Engineer: What is the target, and where is its site?

Analyst: It is a DUF4224 domain-containing protein from Comamonadaceae, possibly just one domain of it. The site is mostly helical, with adjoining loops.

Engineer: The target sequence is: MSDLTLSPDEIAAITGYRSSTRQLNQLHARGFVRAYIGPRGVVLERAHYEAVCRGEYDKRPERKAANLDFLRVGRSVA

The starting binder, a 124-residue nanobody, is: QVQLQESGGGLVQPGGSLRLSCAASGRTFSAYLMGWFRQAPGKGREFVASIPPISPITDYTDSVKGRFTISRDNAKNTMYLQMNNLKPEDTATYYCARGKGVSLRRGPEDYDHWGQGTQVTVSS

Modelled complex:
């Protein structure tokens, strides 16, 4: 189960906070839109984390545009 | 406030190995994409590799795939680049850089902090 979501230490590391509210606010601001607060603190699915890292979850959903680096290289201004 | 310092460069023969380190100051290392770039004299900065805060997801320029391995230790605020089977074409000043966010990026414009560089020379 812990492999399916980031651990509390991993969440603290990528947000810089230990407070669940501050962690969630930071994650949402950085594009982790599916993160939420669960019974044991912030929940961030590893698959979602990886998708955001690959650029698959920007503020404007882009279907089949899994190579967002191509768009970034072209200086996409939205 | 964010300072990056590379180390581990040097002179090595073709086929040799080096391990570069990038020490970061500040509380935000573990929150950002980190990357390595290199620059040979008279050329622009070339993307080498990048690594998100957590995950085995990594990105490499084609010429170093299979030879270079990027890693990071968020507890020590340090990023590494293990360089194996070095070639004369790898000769350059190597820079560590902090990305503006978490997503993989290859363009220098997506990185907002840079180290001063460490020289790697591969020569017979």
């Amino acid at each position: 189960m812990s492999d399916l979501t980031l651990s509390p230490d991993e969440i603290a590391a990528i947000t810089g906070y230990r407070s669940s509210t501050r962690q969630l606010n930071q994650l949402h601001a950085r594009g982790f839109v599916r993160a939420y607060i669960g019974p044991r603190g912030v929940v961030l699915e590893r698959a979602h984390y990886e998708a955001v890292c690959r650029g698959e979850y920007d503020k404007r959903p882009e279907r089949k545009a899994a190579n967002l680096d191509f768009l970034r290289v072209g200086r996409s201004v939205a | 406030q964010v300072q990056l310092q590379e180390s581990g460069g040097g002179l090595v023969q073709p086929g040799g190995s080096l391990r570069l380190s990038c020490a970061a100051s500040g509380r935000t290392f573990s929150a950002y994409l980190m990357g390595w770039f290199r620059q040979a004299p008279g050329k622009g900065r070339e993307f080498v590799a990048s690594i998100p805060p957590i995950s085995p997801i990594t990105d490499y320029t084609d010429s170093v795939k299979g030879r270079f391995t990027i890693s990071r230790d968020n507890a020590k605020n340090t990023m590494y680049l293990q360089m194996n089977n070095l070639k004369p074409e790898d000769t350059a000043t190597y820079y560590c850089a902090r990305g503006k966010g978490v997503s993989l990026r290859r363009g220098p414009e997506d990185y907002d902090h840079w180290g001063q560089g460490t020289q790697v020379t591969v020569s017979s």

Analyst: Numbering runs sequentially along each chain, without an antibody scheme. Every structure and binding change here is a computer prediction, not a measurement. The starting nanobody, our first baseline, has no reliable placement on the target, so its contacts are unknown.

Engineer: The first candidate has Ile54→Leu/Pro56→Ser in the binder's CDR2 loop and Ser103→Tyr in CDR3. Does it bind more tightly or more loosely?

Analyst: Neither; it is predicted to bind about as well. Its placement stays uncertain, and the baseline stands.

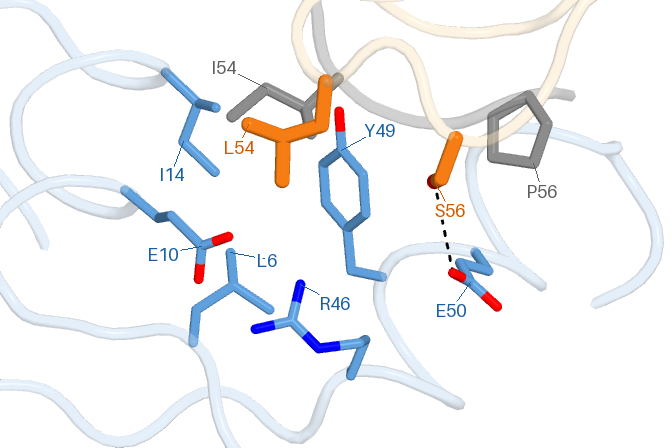
Ile54→Leu/Pro56→Ser near target Leu6, Ile14 and Tyr49, with old side chains gray, new ones orange and target residues blue. Each close-up shows one of several predicted models, with close polar atoms joined by dashes; some don't hold up in repeat predictions, and the text doesn't count them.

Engineer: Should I worry about Ile54→Arg/Arg105→Asn, which moves a positive charge from CDR3 to CDR2?

Analyst: Yes, binding is predicted to worsen. Without a dependable pose, neither mutation can be singled out.

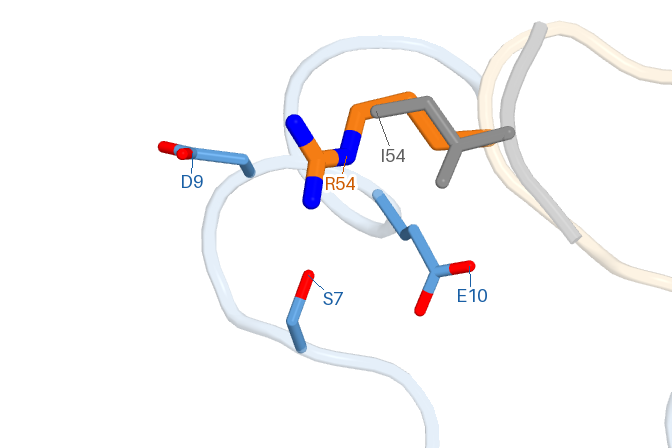
Ile54→Arg near target Ser7, Asp9 and Glu10, with the old binder laid onto the new pose.

Engineer: Judge Tyr32→Phe, removing a hydroxyl in CDR1. Does binding drop?

Analyst: No, it holds steady in the model. The phenylalanine only grazes target Arg30, and is not kept.

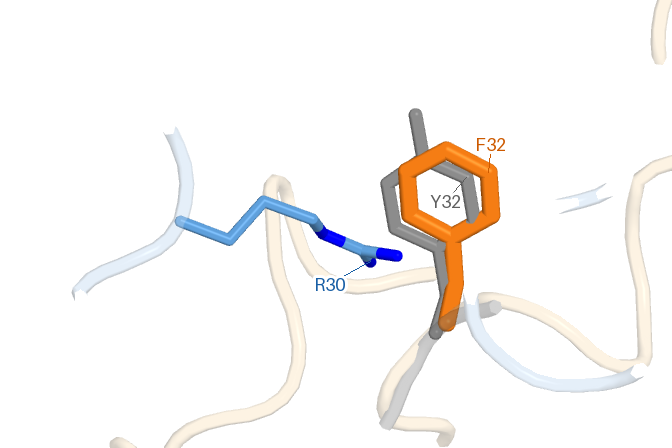
Tyr32→Phe beside target Arg30.

Engineer: What's the verdict on Ile57→Leu in CDR2?

Analyst: Neutral, with predicted binding about the same. Shifting the side chain's branch leaves the pose unresolved, so isoleucine stays.

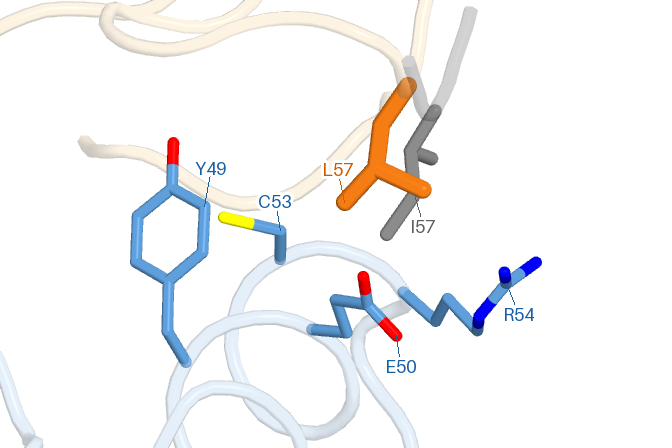
Ile57→Leu near target Tyr49, Glu50, Cys53 and Arg54.

Engineer: Is Ser103→Tyr alone bad news?

Analyst: No, the prediction is neutral. The added ring brings no trustworthy placement, and the baseline stands.

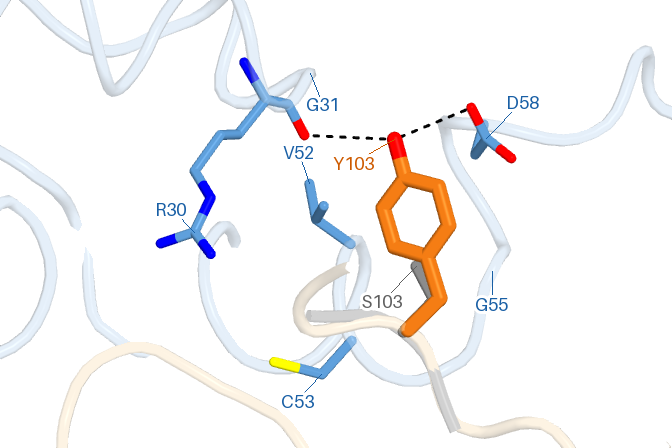
Ser103→Tyr near target Arg30, Val52 and Asp58.

Engineer: Does Ser30→Asp in CDR1 tighten or loosen binding?

Analyst: Neither, in the model. The pose remains uncertain with the added charge, and serine stays.

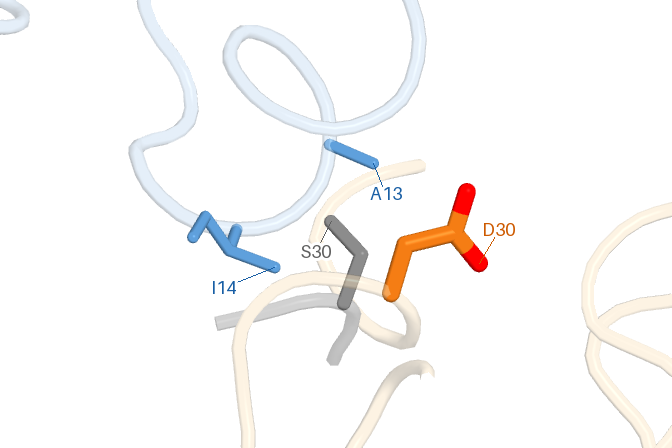
Ser30→Asp near target Ala13 and Ile14.

Engineer: Could Val102→Ala in CDR3 wreck binding?

Analyst: It is predicted to weaken it. Lost hydrophobic surface may be why, though there are no reliable contacts to confirm that.

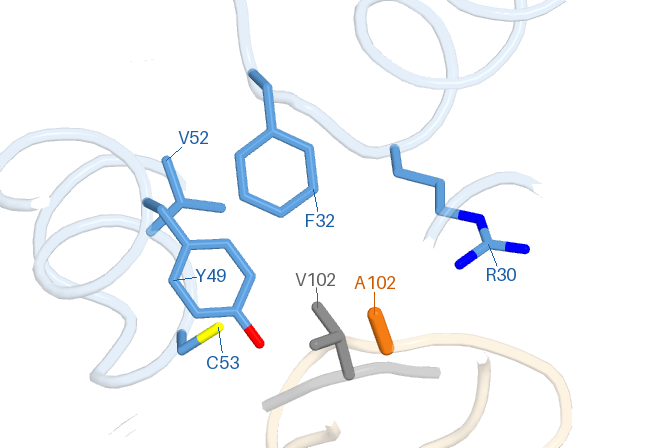
Val102→Ala near target Phe32, Tyr49 and Cys53.

Engineer: Take Ala31→Met/Pro56→Asp/Ser103→Arg, still on the starting sequence. Does binding fall?

Analyst: No, predicted binding climbs, and this becomes the baseline. A defined pose emerges. Binder Met31 rests against target Ile14 and Thr15, and makes a backbone hydrogen bond to target Arg30. Binder Arg103 lies against target Val52 and forms a salt bridge with Asp58, while binder Asp56 has no lasting contact. Nonpolar packing and charge pairing plausibly anchor the loops, but no mutation can take sole credit.

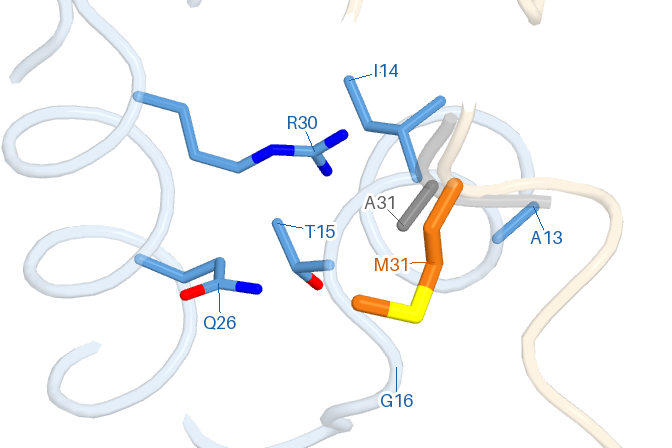
Ala31→Met near target Ile14, Thr15 and Arg30.

Engineer: Binder Pro53 just brushes target Ile14 and Tyr49. Your verdict on Pro53→Leu?

Analyst: Unfavourable, with weaker predicted binding. The pose becomes uncertain, perhaps because proline's rigid ring helps shape CDR2. Proline stays.

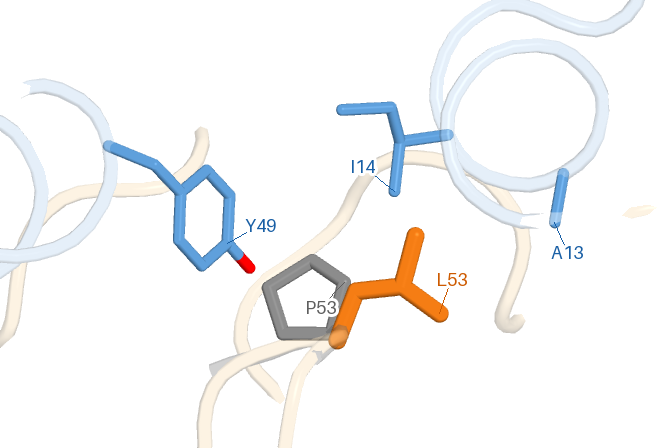
Pro53→Leu near target Ile14 and Tyr49, with the variant laid onto the earlier pose.

Engineer: Next is Ser55→Arg/Ile57→Asp/Gly101→Trp. The serine skims target Tyr49 and Glu50, the isoleucine sits against Glu50, Cys53 and Arg54, and the glycine grazes Arg30. Bad news?

Analyst: Yes, predicted binding suffers badly, and no clear pose survives. Larger side chains may crowd the interface, or aspartate may repel target Glu50; these effects can't be separated.

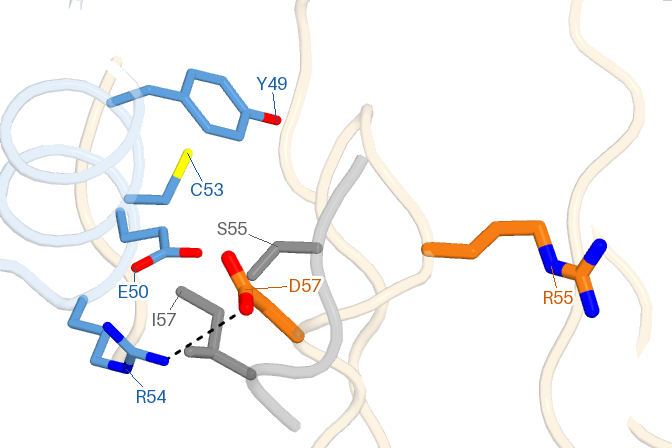
Ser55→Arg/Ile57→Asp near target Tyr49, Glu50, Cys53 and Arg54.

Engineer: Now Pro52→Asp/Ile54→Leu. The proline touches target Cys53. The isoleucine contacts target Glu10, Ile14 and Tyr49, with a backbone hydrogen bond to that tyrosine. Tighter or looser?

Analyst: Tighter, the model says, making this the baseline. Binder Asp52 still touches target Cys53, and now also leans on and hydrogen-bonds to Tyr49. Binder Leu54 keeps the old contacts and reaches target Leu6.

Elsewhere, binder Asp56 gains a salt bridge with target Arg46, though it sits near the like-charged Glu50, and binder Ile57 slips off target Cys53. The added polar bonds and wider hydrophobic contact probably outweigh those costs, with credit shared by the pair.

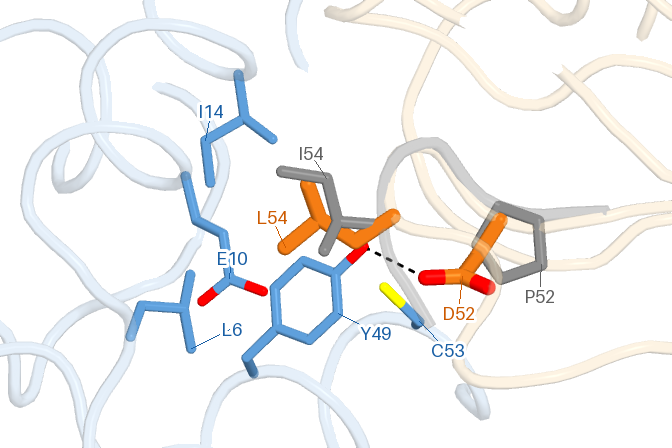
Pro52→Asp/Ile54→Leu near target Leu6, Ile14, Tyr49 and Cys53, with the old binder laid onto the new pose.

Engineer: Binder Met31 lies against target Ile14 and Thr15, with its backbone bond to Arg30. Should Met31→Gln worry me?

Analyst: No, it is expected to enhance binding, and it carries forward. Glutamine keeps the same contacts, so they don't explain the gain. A polar tip of similar reach may suit this spot better.

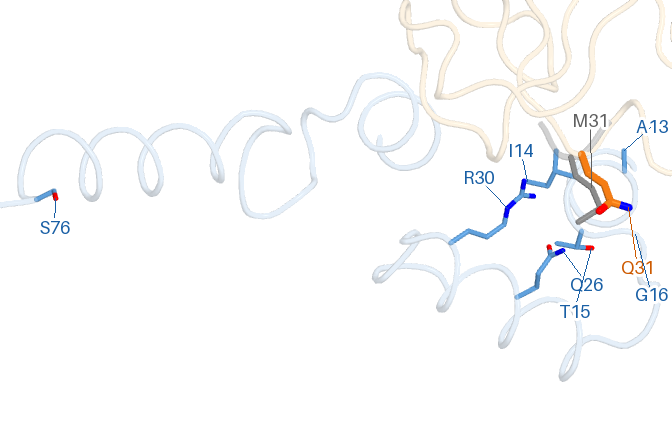
Met31→Gln near target Ile14, Thr15, Gln26 and Arg30.

Engineer: Judge Asp52→Glu/Ile57→Ala. The aspartate touches and hydrogen-bonds to target Tyr49, and the isoleucine meets Glu50 and Arg54. Does binding drop?

Analyst: Yes, steeply in the model, and the placement becomes unreliable. Glutamate may overshoot the hydrogen bond, while alanine offers little packing surface. Either could be responsible.

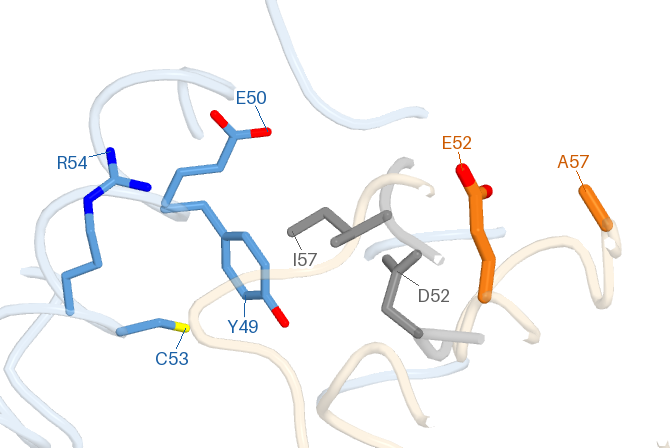
Asp52→Glu/Ile57→Ala near target Tyr49, Glu50, Cys53 and Arg54.

Engineer: What about Gln31→Val/Leu54→Phe? The glutamine contacts target Ile14, Thr15 and Arg30, and the leucine sits among Leu6, Glu10, Ile14 and Tyr49.

Analyst: Very unfavourable, with much weaker predicted binding and no settled pose. Valine may be too short, or phenylalanine too bulky. The baseline stands.

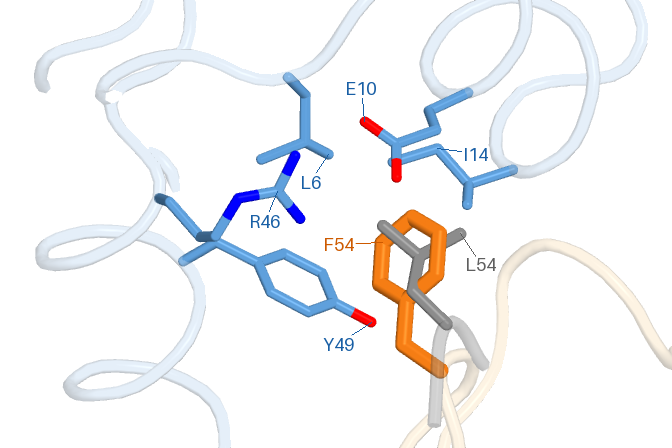
Leu54→Phe near target Leu6, Glu10, Ile14 and Tyr49.

Engineer: Binder Ile57 rests on target Glu50 and Arg54. Is Ile57→Phe bad news?

Analyst: Yes, predicted binding suffers heavily. The ring keeps both contacts and adds target Cys53, so the contacts don't account for the loss. A compact aliphatic shape may fit this helix better.

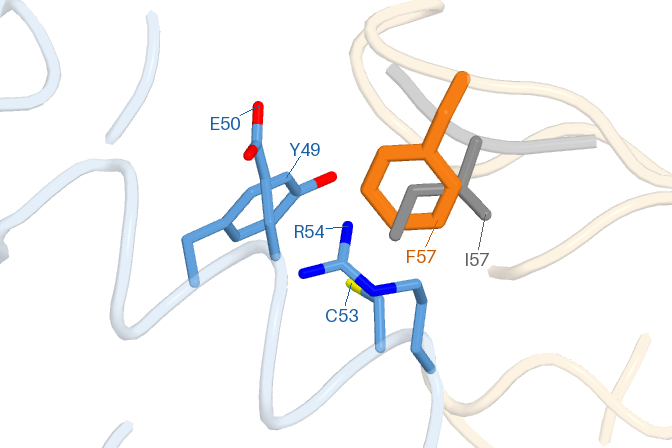
Ile57→Phe near target Glu50, Cys53 and Arg54.

Engineer: Binder Leu33, in CDR1, has no persistent target contact. Does Leu33→Ala bind more tightly or more loosely?

Analyst: More tightly, by prediction, so it becomes the baseline. Alanine makes no steady contact either. The effect is presumably indirect, perhaps giving neighbouring loops room to settle.

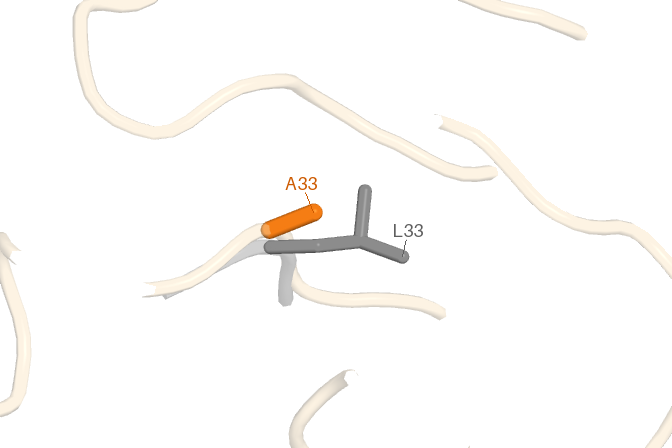
Leu33→Ala, with no target residue close enough to be drawn.

Engineer: Should I fear Leu54→Val/Val102→Leu? The leucine contacts target Leu6, Glu10, Ile14 and Tyr49, with its backbone bond to the tyrosine. The valine touches target Phe32 and Cys53.

Analyst: Yes, binding is predicted to worsen. Binder Val54 loses target Ile14 and the backbone bond. Binder Leu102 keeps target Phe32 but trades Cys53 for Ile14 and Arg30.

Binder Ser55 gains hydrogen bonds to target Arg46 and Glu50. However, binder Asp56 loses its salt bridge and its contact with target Tyr49, and binder Asp52 leaves target Cys53. CDR2 seems to shift into a poorer fit, so the pair is dropped.

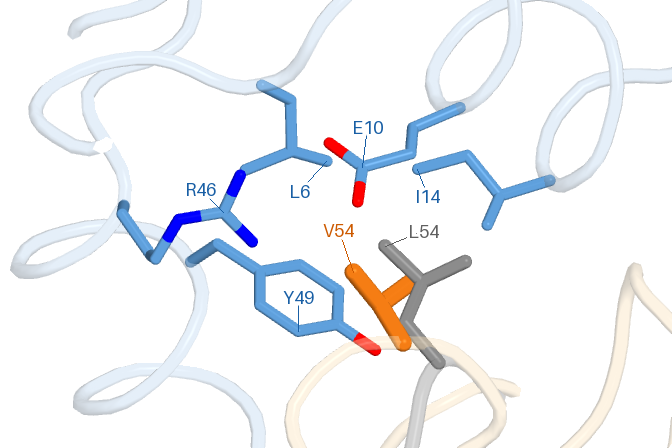
Leu54→Val near target Leu6, Glu10, Ile14 and Tyr49.

Engineer: Binder Ser30 touches target Ala13 and hydrogen-bonds to its backbone. Does binding drop with Ser30→Ile?

Analyst: Yes, it drops in the model. Isoleucine still touches that alanine but has no hydroxyl for the bond, and binder Gln31 loses target Thr15. The hydrogen bond probably helps position CDR1, and serine stays.

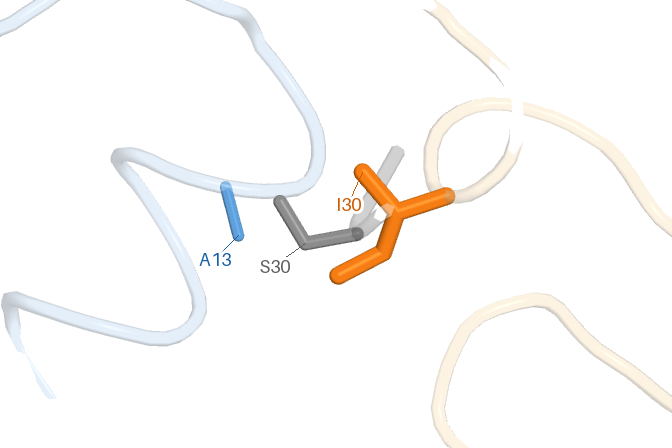
Ser30→Ile beside target Ala13.

Engineer: And the verdict on Ser30→Trp/Ile57→Tyr? The serine bonds to target Ala13, and here the isoleucine contacts target Glu50, Cys53 and Arg54.

Analyst: Strongly unfavourable, with far weaker predicted binding. Tryptophan touches target Ala13 without the hydrogen bond. The new tyrosine hydrogen-bonds to target Glu50 and trades Cys53 for Tyr49, while binder Asp56 draws away from target Tyr49 and Glu50. This echoes the separate losses from removing the serine and putting a ring at position 57, so both mutations may contribute.

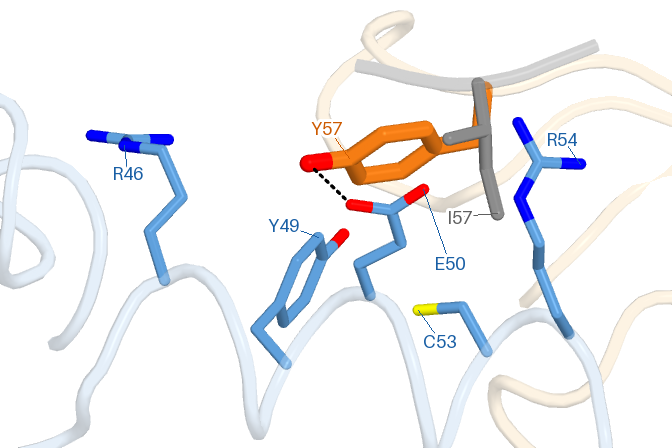
Ile57→Tyr near target Tyr49, Glu50, Cys53 and Arg54.

Engineer: Which design is best overall?

Analyst: The one carrying Ala31→Gln/Leu33→Ala/Pro52→Asp/Ile54→Leu/Pro56→Asp/Ser103→Arg. It is predicted to bind far better than the start, with a confidently modelled interface.

Its sequence is: QVQLQESGGGLVQPGGSLRLSCAASGRTFSQYAMGWFRQAPGKGREFVASIDPLSDITDYTDSVKGRFTISRDNAKNTMYLQMNNLKPEDTATYYCARGKGVRLRRGPEDYDHWGQGTQVTVSS

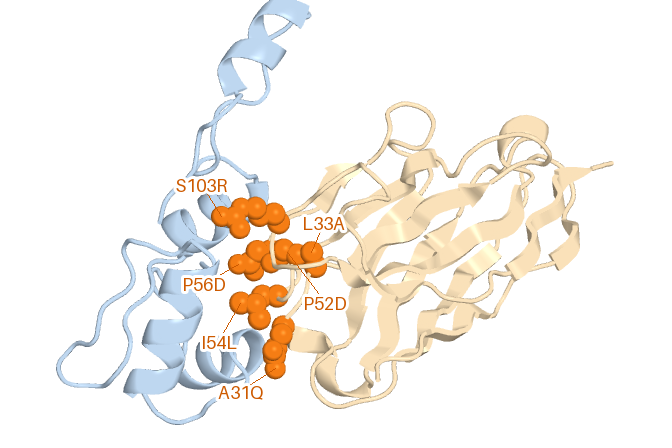
The final complex, with the target pale blue, the binder pale orange and side chains that differ from the start as orange spheres.

Engineer: What does this target want from a binder?

Analyst: The predictions favor contact from all three loops. In CDR1, that means serine at 30 to bond with the backbone of target Ala13, glutamine at 31 against Ile14 and Thr15, and a small residue at 33.

In CDR2, they favor aspartate at 52 for target Tyr49, proline at 53, and leucine at 54 for the hydrophobic patch of Leu6, Ile14 and Tyr49. Aspartate at 56 pairs with target Arg46, and isoleucine at 57 covers Glu50, Cys53 and Arg54.

In CDR3, valine at 102 fits against target Phe32 and Cys53, and the backbone of binder Leu104 hydrogen-bonds to that cysteine's backbone. Arginines at 103 and 105 pair with target Asp58. Support for the choices at 52, 54, 56, 103 and 105 comes only from combined mutations and modelled contacts.

The predictions argue against aromatic rings at 57, large hydrophobic residues at 30 and shrinking 102, and more tentatively against resizing 52 or 54. Extra contacts alone do not ensure a better predicted fit.